# Mutating a nanobody against ATP synthase subunit delta

The surface this nanobody covers on bacterial ATP synthase subunit delta begins with a short tail at the amino terminus and spreads across neighboring helices. It combines aromatic and other hydrophobic side chains with lysines and acidic residues, whose carbon stems also offer room for packing. All structures and binding effects described here come from computation, with no laboratory measurements behind them.

The target sequence is: MKVSTTDYAKTLYEMTKGKSQGEIDGIVSDFAKFLLKKRQAGKIGKISEKFSQIWNAKNKTVDCEISSVQKLDDQVVEKIRKYVAEKYHAEKVNVENRIDGKLKGGIVIRVGNEMIDASVSGMIFRLKKSLTN

The starting nanobody, which serves as the first working design, is: EVQLLESGGGEVQPGGSLRLSCAASGFTVRNYVMSWYRQAPGKQREWVSTIFPDDPEMYAESVKGRFTISRDNAKNTLYLQMSSLRAEDTAVYYCAKLRTSRDDIPSNGLFYWGQGTLVTVKP

Co-folded model of the target and the binder:
Amino acid sequence: MKVSTTDYAKTLYEMTKGKSQGEIDGIVSDFAKFLLKKRQAGKIGKISEKFSQIWNAKNKTVDCEISSVQKLDDQVVEKIRKYVAEKYHAEKVNVENRIDGKLKGGIVIRVGNEMIDASVSGMIFRLKKSLTN
Amino acid sequence: EVQLLESGGGEVQPGGSLRLSCAASGFTVRNYVMSWYRQAPGKQREWVSTIFPDDPEMYAESVKGRFTISRDNAKNTLYLQMSSLRAEDTAVYYCAKLRTSRDDIPSNGLFYWGQGTLVTVKP
Repeated sequence: MKVSTTDYAKTLYEMTKGKSQGEIDGIVSDFAKFLLKKRQAGKIGKISEKFSQIWNAKNKTVDCEISSVQKLDDQVVEKIRKYVAEKYHAEKVNVENRIDGKLKGGIVIRVGNEMIDASVSGMIFRLKKSLTN
Repeated sequence: EVQLLESGGGEVQPGGSLRLSCAASGFTVRNYVMSWYRQAPGKQREWVSTIFPDDPEMYAESVKGRFTISRDNAKNTLYLQMSSLRAEDTAVYYCAKLRTSRDDIPSNGLFYWGQGTLVTVKP
């Protein structure tokens, strides 16, 4: 049976839970050497993503990525934070605002695998559908 | 049903050796990520060693060179060979099997756990 990226992430989480930063650094270093030896270093990105999901679930924390054409006002970010906290029943929401010049306006909110497209492109698509009926 | 039964604990003097066993049922030990953990009185459960299906072993820094994890596929049993034992190795030792449900990250824990076996290192 092959070890999945989720299985690696679960194992890493349990190895590091409750450890000091120095202990964690040593464990992570050994884990990275292990992945290199198994020729699975290419899975590090996905393992890290799954690790964050496990950590967040155990700590009732949600990671939220906001894409916008320009940096959002703090008041807008806080409204989004509250919305995400209520929707996902989280005690803490980590927000990262990314600048995406391809957006025509509005915002795109990503939480895990879910995406809320409030961009101008998404609004135009919905408007076009309603006009053709 | 997954069941894990540890044995082999006991009292030993510093510098001594013990071999812990974990008899498994309900799954084939060879196919899963298996680990040993320990919990000293008043402390959190801590990782000791892990063995992966394809052989590689990992060890906590505190036990490297002294402990060896292994398995006997014919007996469906996980082992922890402990040597050069020290007072700080005193703990209840637990066998653990990783849960393999891909989508069950926020579950009742990430591992199935045994009942534990006590190891005491005394002068």

## Leu110Lys

Can a lysine replace the leucine at position 110 in the binder's CDR3 loop? With Leu110Lys, predicted binding is weaker. The leucine rests against target Lys10, Tyr13, Glu14 and Lys58, whereas the mutant has no reliable binding pose. Placing a positive charge between two target lysines probably costs more than any attraction to Glu14 returns, and Leu110 stays.

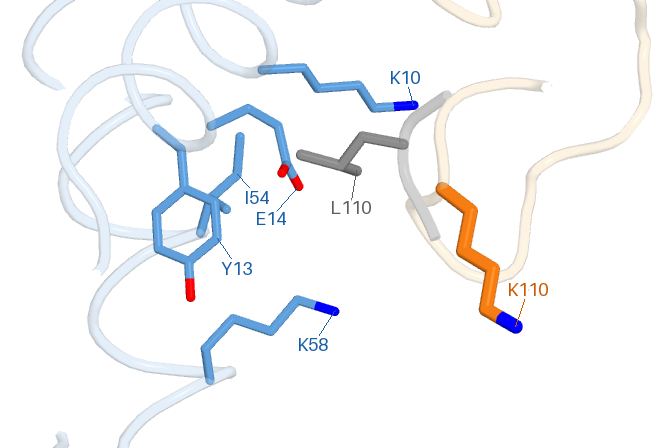
Leu110Lys, with the old side chain in gray, the new one in orange, and target Lys10, Tyr13, Glu14, Ile54 and Lys58 in blue. The close-ups each come from a single predicted structure, whose polar contacts are dashed; the text follows the consensus of the predictions, so the two can differ.

## Leu98Tyr

What does an aromatic ring do near the start of CDR3? Leu98Tyr underperforms in silico and is dropped. Binder Leu98 lies against target Asp7 and Lys10, about one helical turn apart. The mutant cannot be placed with confidence, perhaps because the ring is too large for that space.

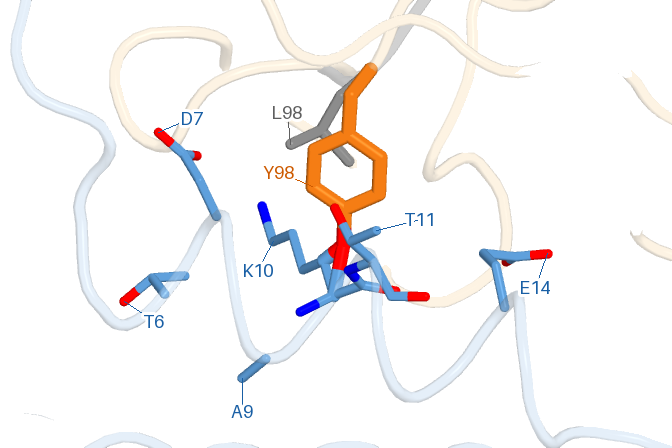
Leu98Tyr near target Asp7, Lys10, Thr11 and Glu14.

## Leu98Ile

How does leucine's isomer fare at the same position? Leu98Ile is predicted to be beneficial and enters the working design. Isoleucine keeps the contacts with target Asp7 and Lys10, while binder Asn31 now reaches target Met1 and binder Phe111 reaches target Thr11. Branching closer to the backbone may seat the loop more snugly without changing its hydrophobic character.

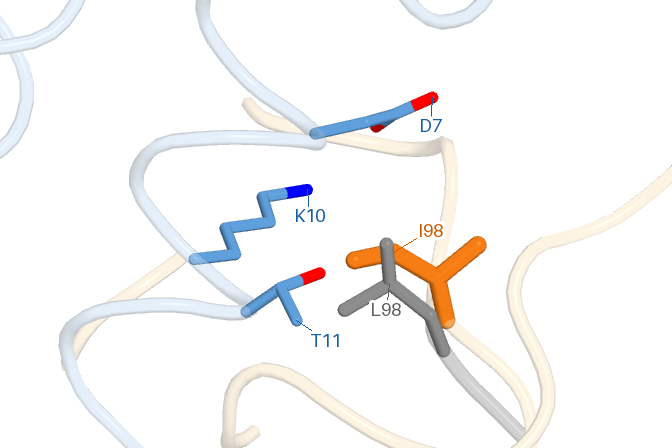
Leu98Ile beside target Asp7, Lys10 and Thr11.

## Ile98His

Could a polar ring suit these charged neighbors? With Ile98His, the modelled interaction gets much weaker. Isoleucine's packing against target Asp7 and Lys10 gives way to an uncertain pose. The site seems to call for a nonpolar partner for the stems of these residues, despite their charged tips.

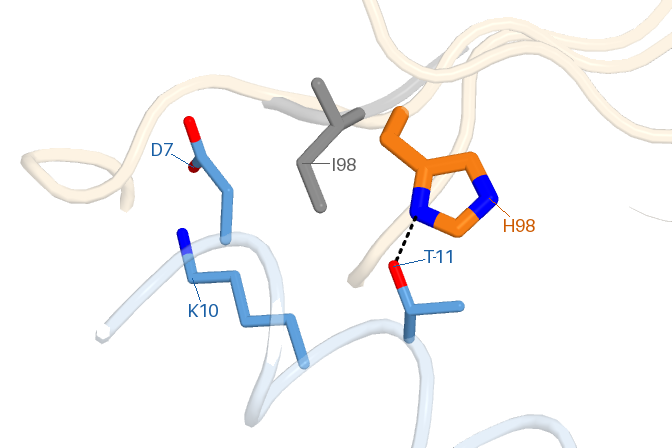
Ile98His with target Asp7, Lys10 and Thr11.

## Gly109His

What happens when the binder's Gly109, in CDR3, acquires a side chain? Gly109His is computed to be unfavorable, so glycine remains. It only grazes target Lys58, and the mutant yields no dependable pose. Histidine might crowd the lysine or resist a backbone shape that glycine adopts easily.

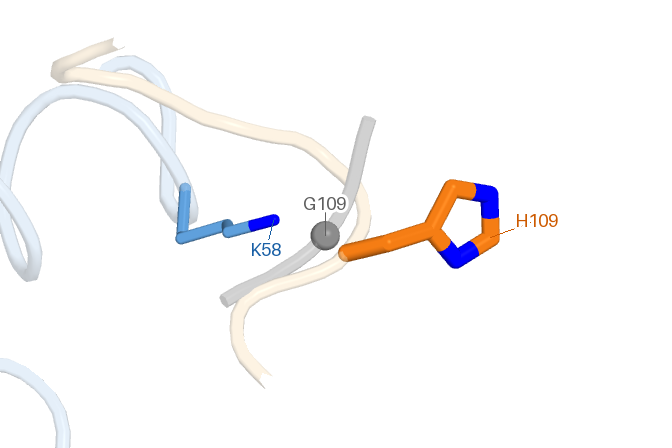
Gly109His next to target Lys58.

## Ile98Ala

Is a methyl group enough at binder position 98? Predicted binding is far weaker for Ile98Ala, and no convincing pose emerges. Alanine is probably too short to span target Asp7 and Lys10 as isoleucine does. Together with tyrosine and histidine, it suggests that both size and aliphatic character matter here, and the working design keeps Ile98.

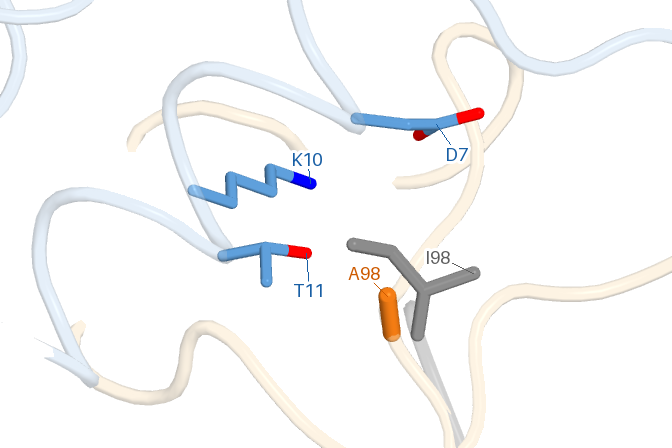
Ile98Ala facing target Asp7, Lys10 and Thr11.

## Tyr32His

Can a smaller ring stand in for the tyrosine in CDR1? Tyr32His is predicted to be deleterious and is set aside. Binder Tyr32 brushes target Met1 in the working design, while histidine makes no consistent contact. Losing so light a touch does not fully explain the result.

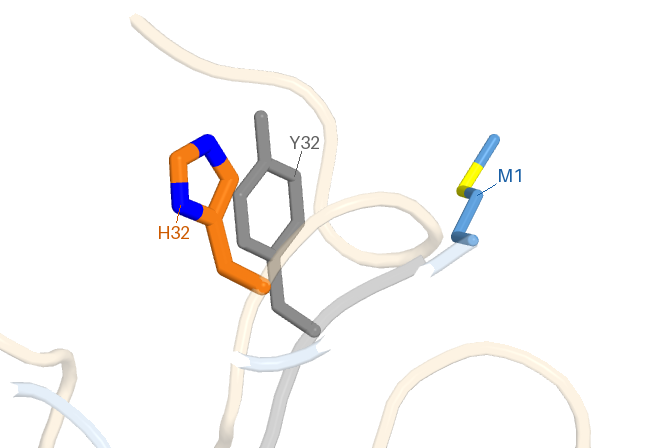
Tyr32His near target Met1.

## Pro106Gln

Does it matter if a rigid CDR3 proline becomes glutamine? Pro106Gln is predicted to be roughly neutral, and proline is retained. Its backbone forms a hydrogen bond with target Lys58, whereas glutamine has no lasting contact with the target. That bond apparently contributes little, or its loss is offset in some unseen way.

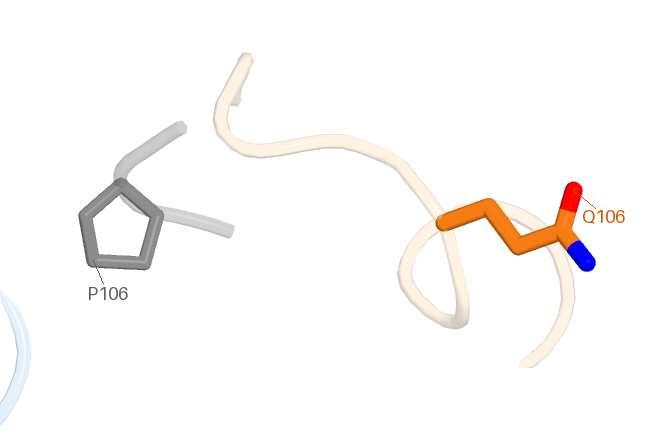
Pro106Gln, with the old binder laid onto the new pose and no target residue close enough to draw.

## Pro56Ser

What about exchanging a CDR2 proline for serine? Pro56Ser outperforms the working design in silico and is carried forward. Serine preserves the packing against target Phe34 and Lys38 and adds a hydrogen bond to Lys38. Binder Asp54 also gains a salt bridge to that lysine, suggesting that the less constrained loop can settle around it.

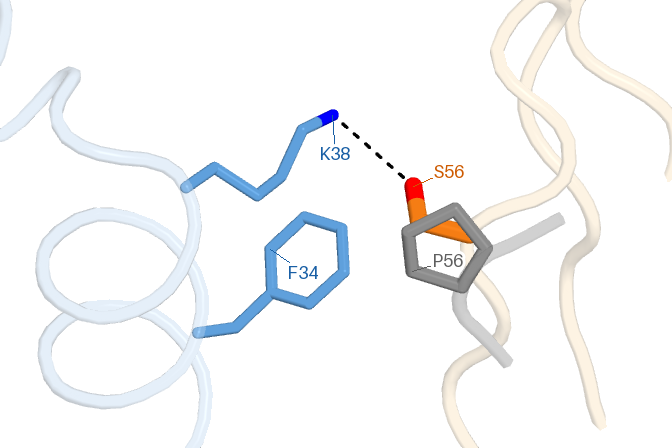
Pro56Ser beside target Phe34 and Lys38.

## Pro53Tyr

How does CDR2 respond to a tyrosine at position 53? The modelled interaction gets stronger with Pro53Tyr, which joins the working design. Proline touches only target Val3. Tyrosine lies along Met1, Lys2, Val3 and Asp7, and forms hydrogen bonds with Asp7 and the backbone of Ser4, as suits a broad ring with a polar tip.

Other contacts shift too. Binder Gln44 meets target Gly18 and binder Phe52 gains packing, including with target Val3. Three binder residues lose a target partner: Val33 loses Val3, Met58 loses Asp30, and Glu46 loses its salt bridge to Lys19. The wider hold on the target's tail plausibly outweighs these losses.

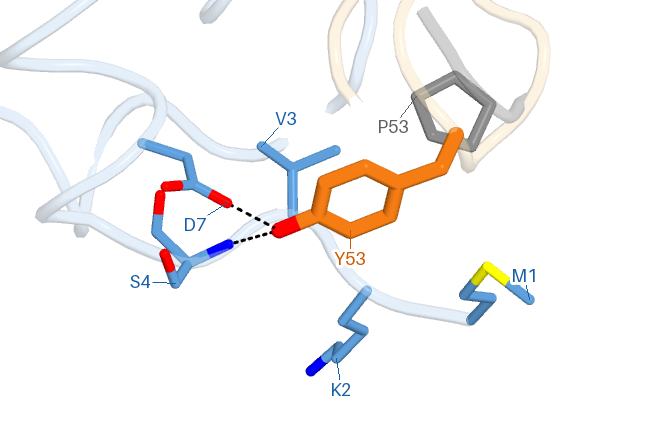
Pro53Tyr with target Met1, Lys2, Val3, Ser4 and Asp7.

## Leu110Trp

Would a larger hydrophobic side chain suit binder position 110? Leu110Trp is computed to be unfavorable, leaving leucine in place. Both residues contact target Lys10, Tyr13 and Ile54, but tryptophan trades Lys58 for Glu14, where it also makes a backbone hydrogen bond. Binder Gln44 loses target Gly18, so the bulky ring may nudge the whole nanobody into a poorer fit.

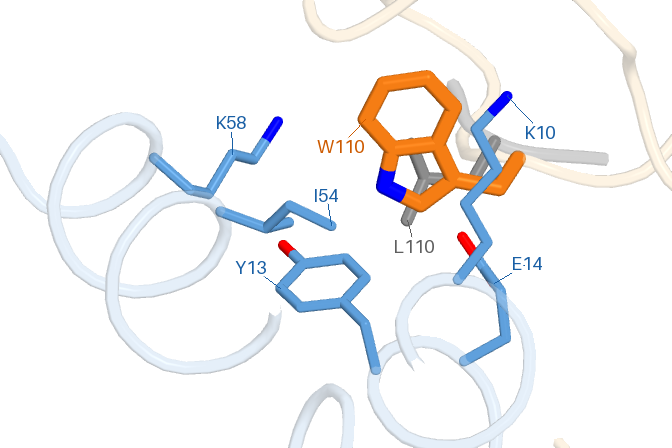
Leu110Trp among target Lys10, Tyr13, Glu14, Ile54 and Lys58.

## Tyr53Arg

Can arginine do tyrosine's job near the target's Asp7? Predicted binding is about the same with Tyr53Arg, so Tyr53 stays. Arginine touches only target Met1 and makes neither of tyrosine's hydrogen bonds. Binder Val33 picks up target Asp7, while binder Gln44 loses target Gly18. These contacts do not explain why the mutant holds its own.

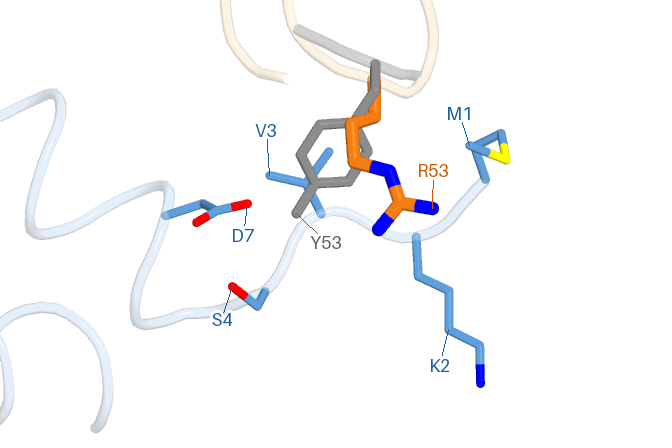
Tyr53Arg with target Met1, Lys2, Val3, Ser4 and Asp7.

## Ser56Gly

What if binder position 56 has no side chain at all? With Ser56Gly, predicted binding is stronger, and the mutation is adopted. Glycine gives up serine's hydrogen bond to target Lys38 and only skims that residue and Phe34, while binder Met58 regains target Asp30. Backbone freedom or reduced crowding may matter more here than direct contact.

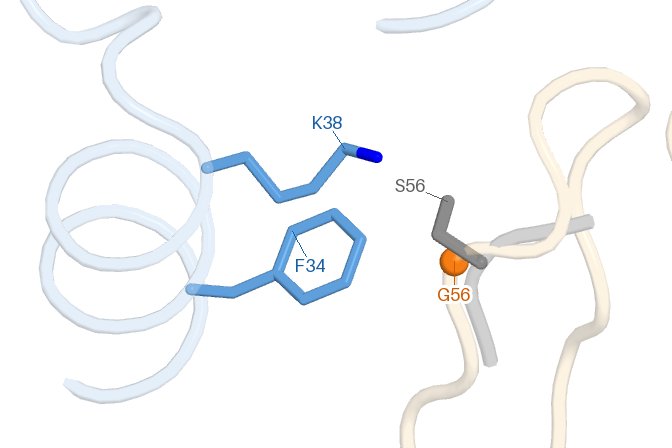
Ser56Gly near target Phe34 and Lys38.

## Val33Ile

What does one extra carbon do in CDR1? Val33Ile underperforms in silico by a wide margin and is not kept. Valine lightly touches target Asp7 and Thr11, whereas isoleucine presses against Asp7, and binder Tyr53 loses its own packing there. Binder Leu110 gains target Glu14, but framework Trp113 loses it, and framework Tyr37 loses its hydrogen bond to the target's Met15 backbone. The added bulk may act as a wedge between the two proteins.

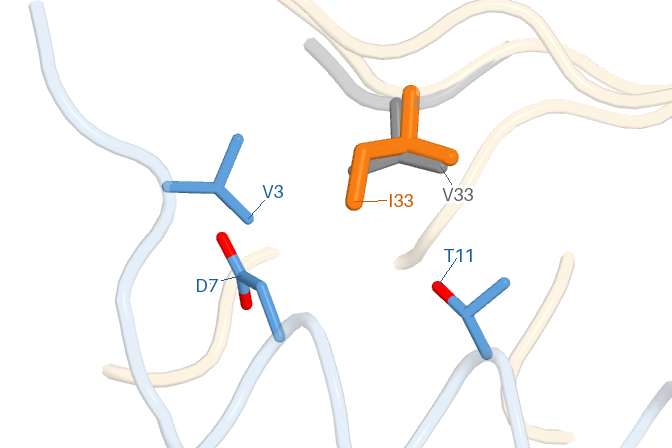
Val33Ile beside target Val3, Asp7 and Thr11.

## Gly56Ile

How does a branched hydrophobic residue fare next to the target's Phe34? Gly56Ile is predicted to be strongly deleterious, and glycine stays. Its faint contacts with target Phe34 and Lys38 give way to a pose too uncertain to interpret. Glycine leads serine and serine leads proline here, so isoleucine's result fits a turn that favors a small, flexible residue.

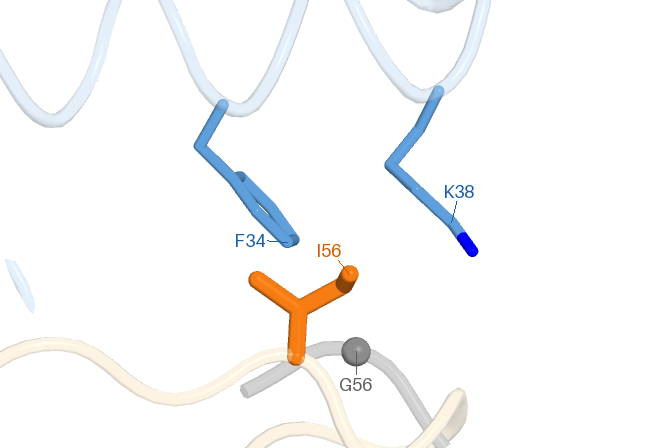
Gly56Ile with target Phe34 and Lys38.

## Met58Lys

Can binder position 58, in CDR2, carry a positive charge near the target's Asp30? The modelled interaction gets far weaker with Met58Lys, which is discarded. Methionine nestles among target Met15, Asp30, Phe31 and Phe34, while the mutant has no trustworthy pose. Burying a charge in this mostly oily patch probably costs much more than the aspartate could repay.

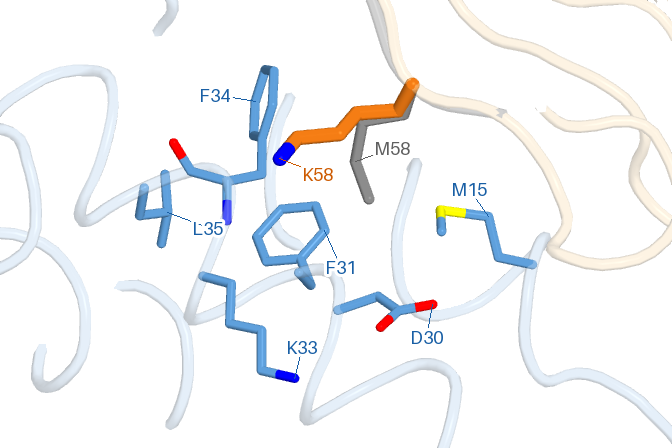
Met58Lys laid onto the earlier design's pose, with target Met15, Asp30, Phe31 and Phe34 among the residues drawn.

## Pro53Tyr + Pro56Gly + Leu98Ile

The best design of the series carries Pro53Tyr + Pro56Gly + Leu98Ile, and its predicted binding is far stronger than that of the starting nanobody. Its interface is modelled with confidence.

Its sequence is: EVQLLESGGGEVQPGGSLRLSCAASGFTVRNYVMSWYRQAPGKQREWVSTIFYDDGEMYAESVKGRFTISRDNAKNTLYLQMSSLRAEDTAVYYCAKIRTSRDDIPSNGLFYWGQGTLVTVKP

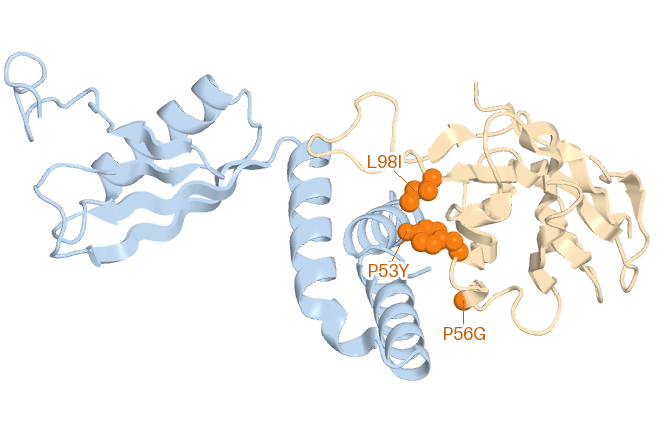
The final complex, with the target in pale blue, the binder in pale orange, and side chains that differ from the start as orange spheres.

## What this target wants from a binder

The predictions favor hydrophobic cover for the patch formed by target Tyr8, Met15, Phe31 and Phe34, supplied by binder Trp47, Phe52 and Met58. Next to it, they favor glycine at binder position 56, with Asp54 pairing with target Lys38. At binder position 53, tyrosine engages the target's tail and Asp7, although arginine does about as well with fewer contacts.

Along the helix bearing target Asp7, Lys10 and Tyr13, the models prefer medium-sized aliphatic side chains from the binder: isoleucine at 98 and leucine at 110. The binder's aromatic Tyr37, Phe111 and Trp113 surround target Glu14, though no mutant tests them.

The binder changes that the predictions disfavor are lysine at 58 or 110, rings at 98 or 110, alanine at 98, histidine at 32, and extra bulk at 33, 56 or 109. Even on this charged surface, they tend to reward a close fit more than an added charge or a larger side chain.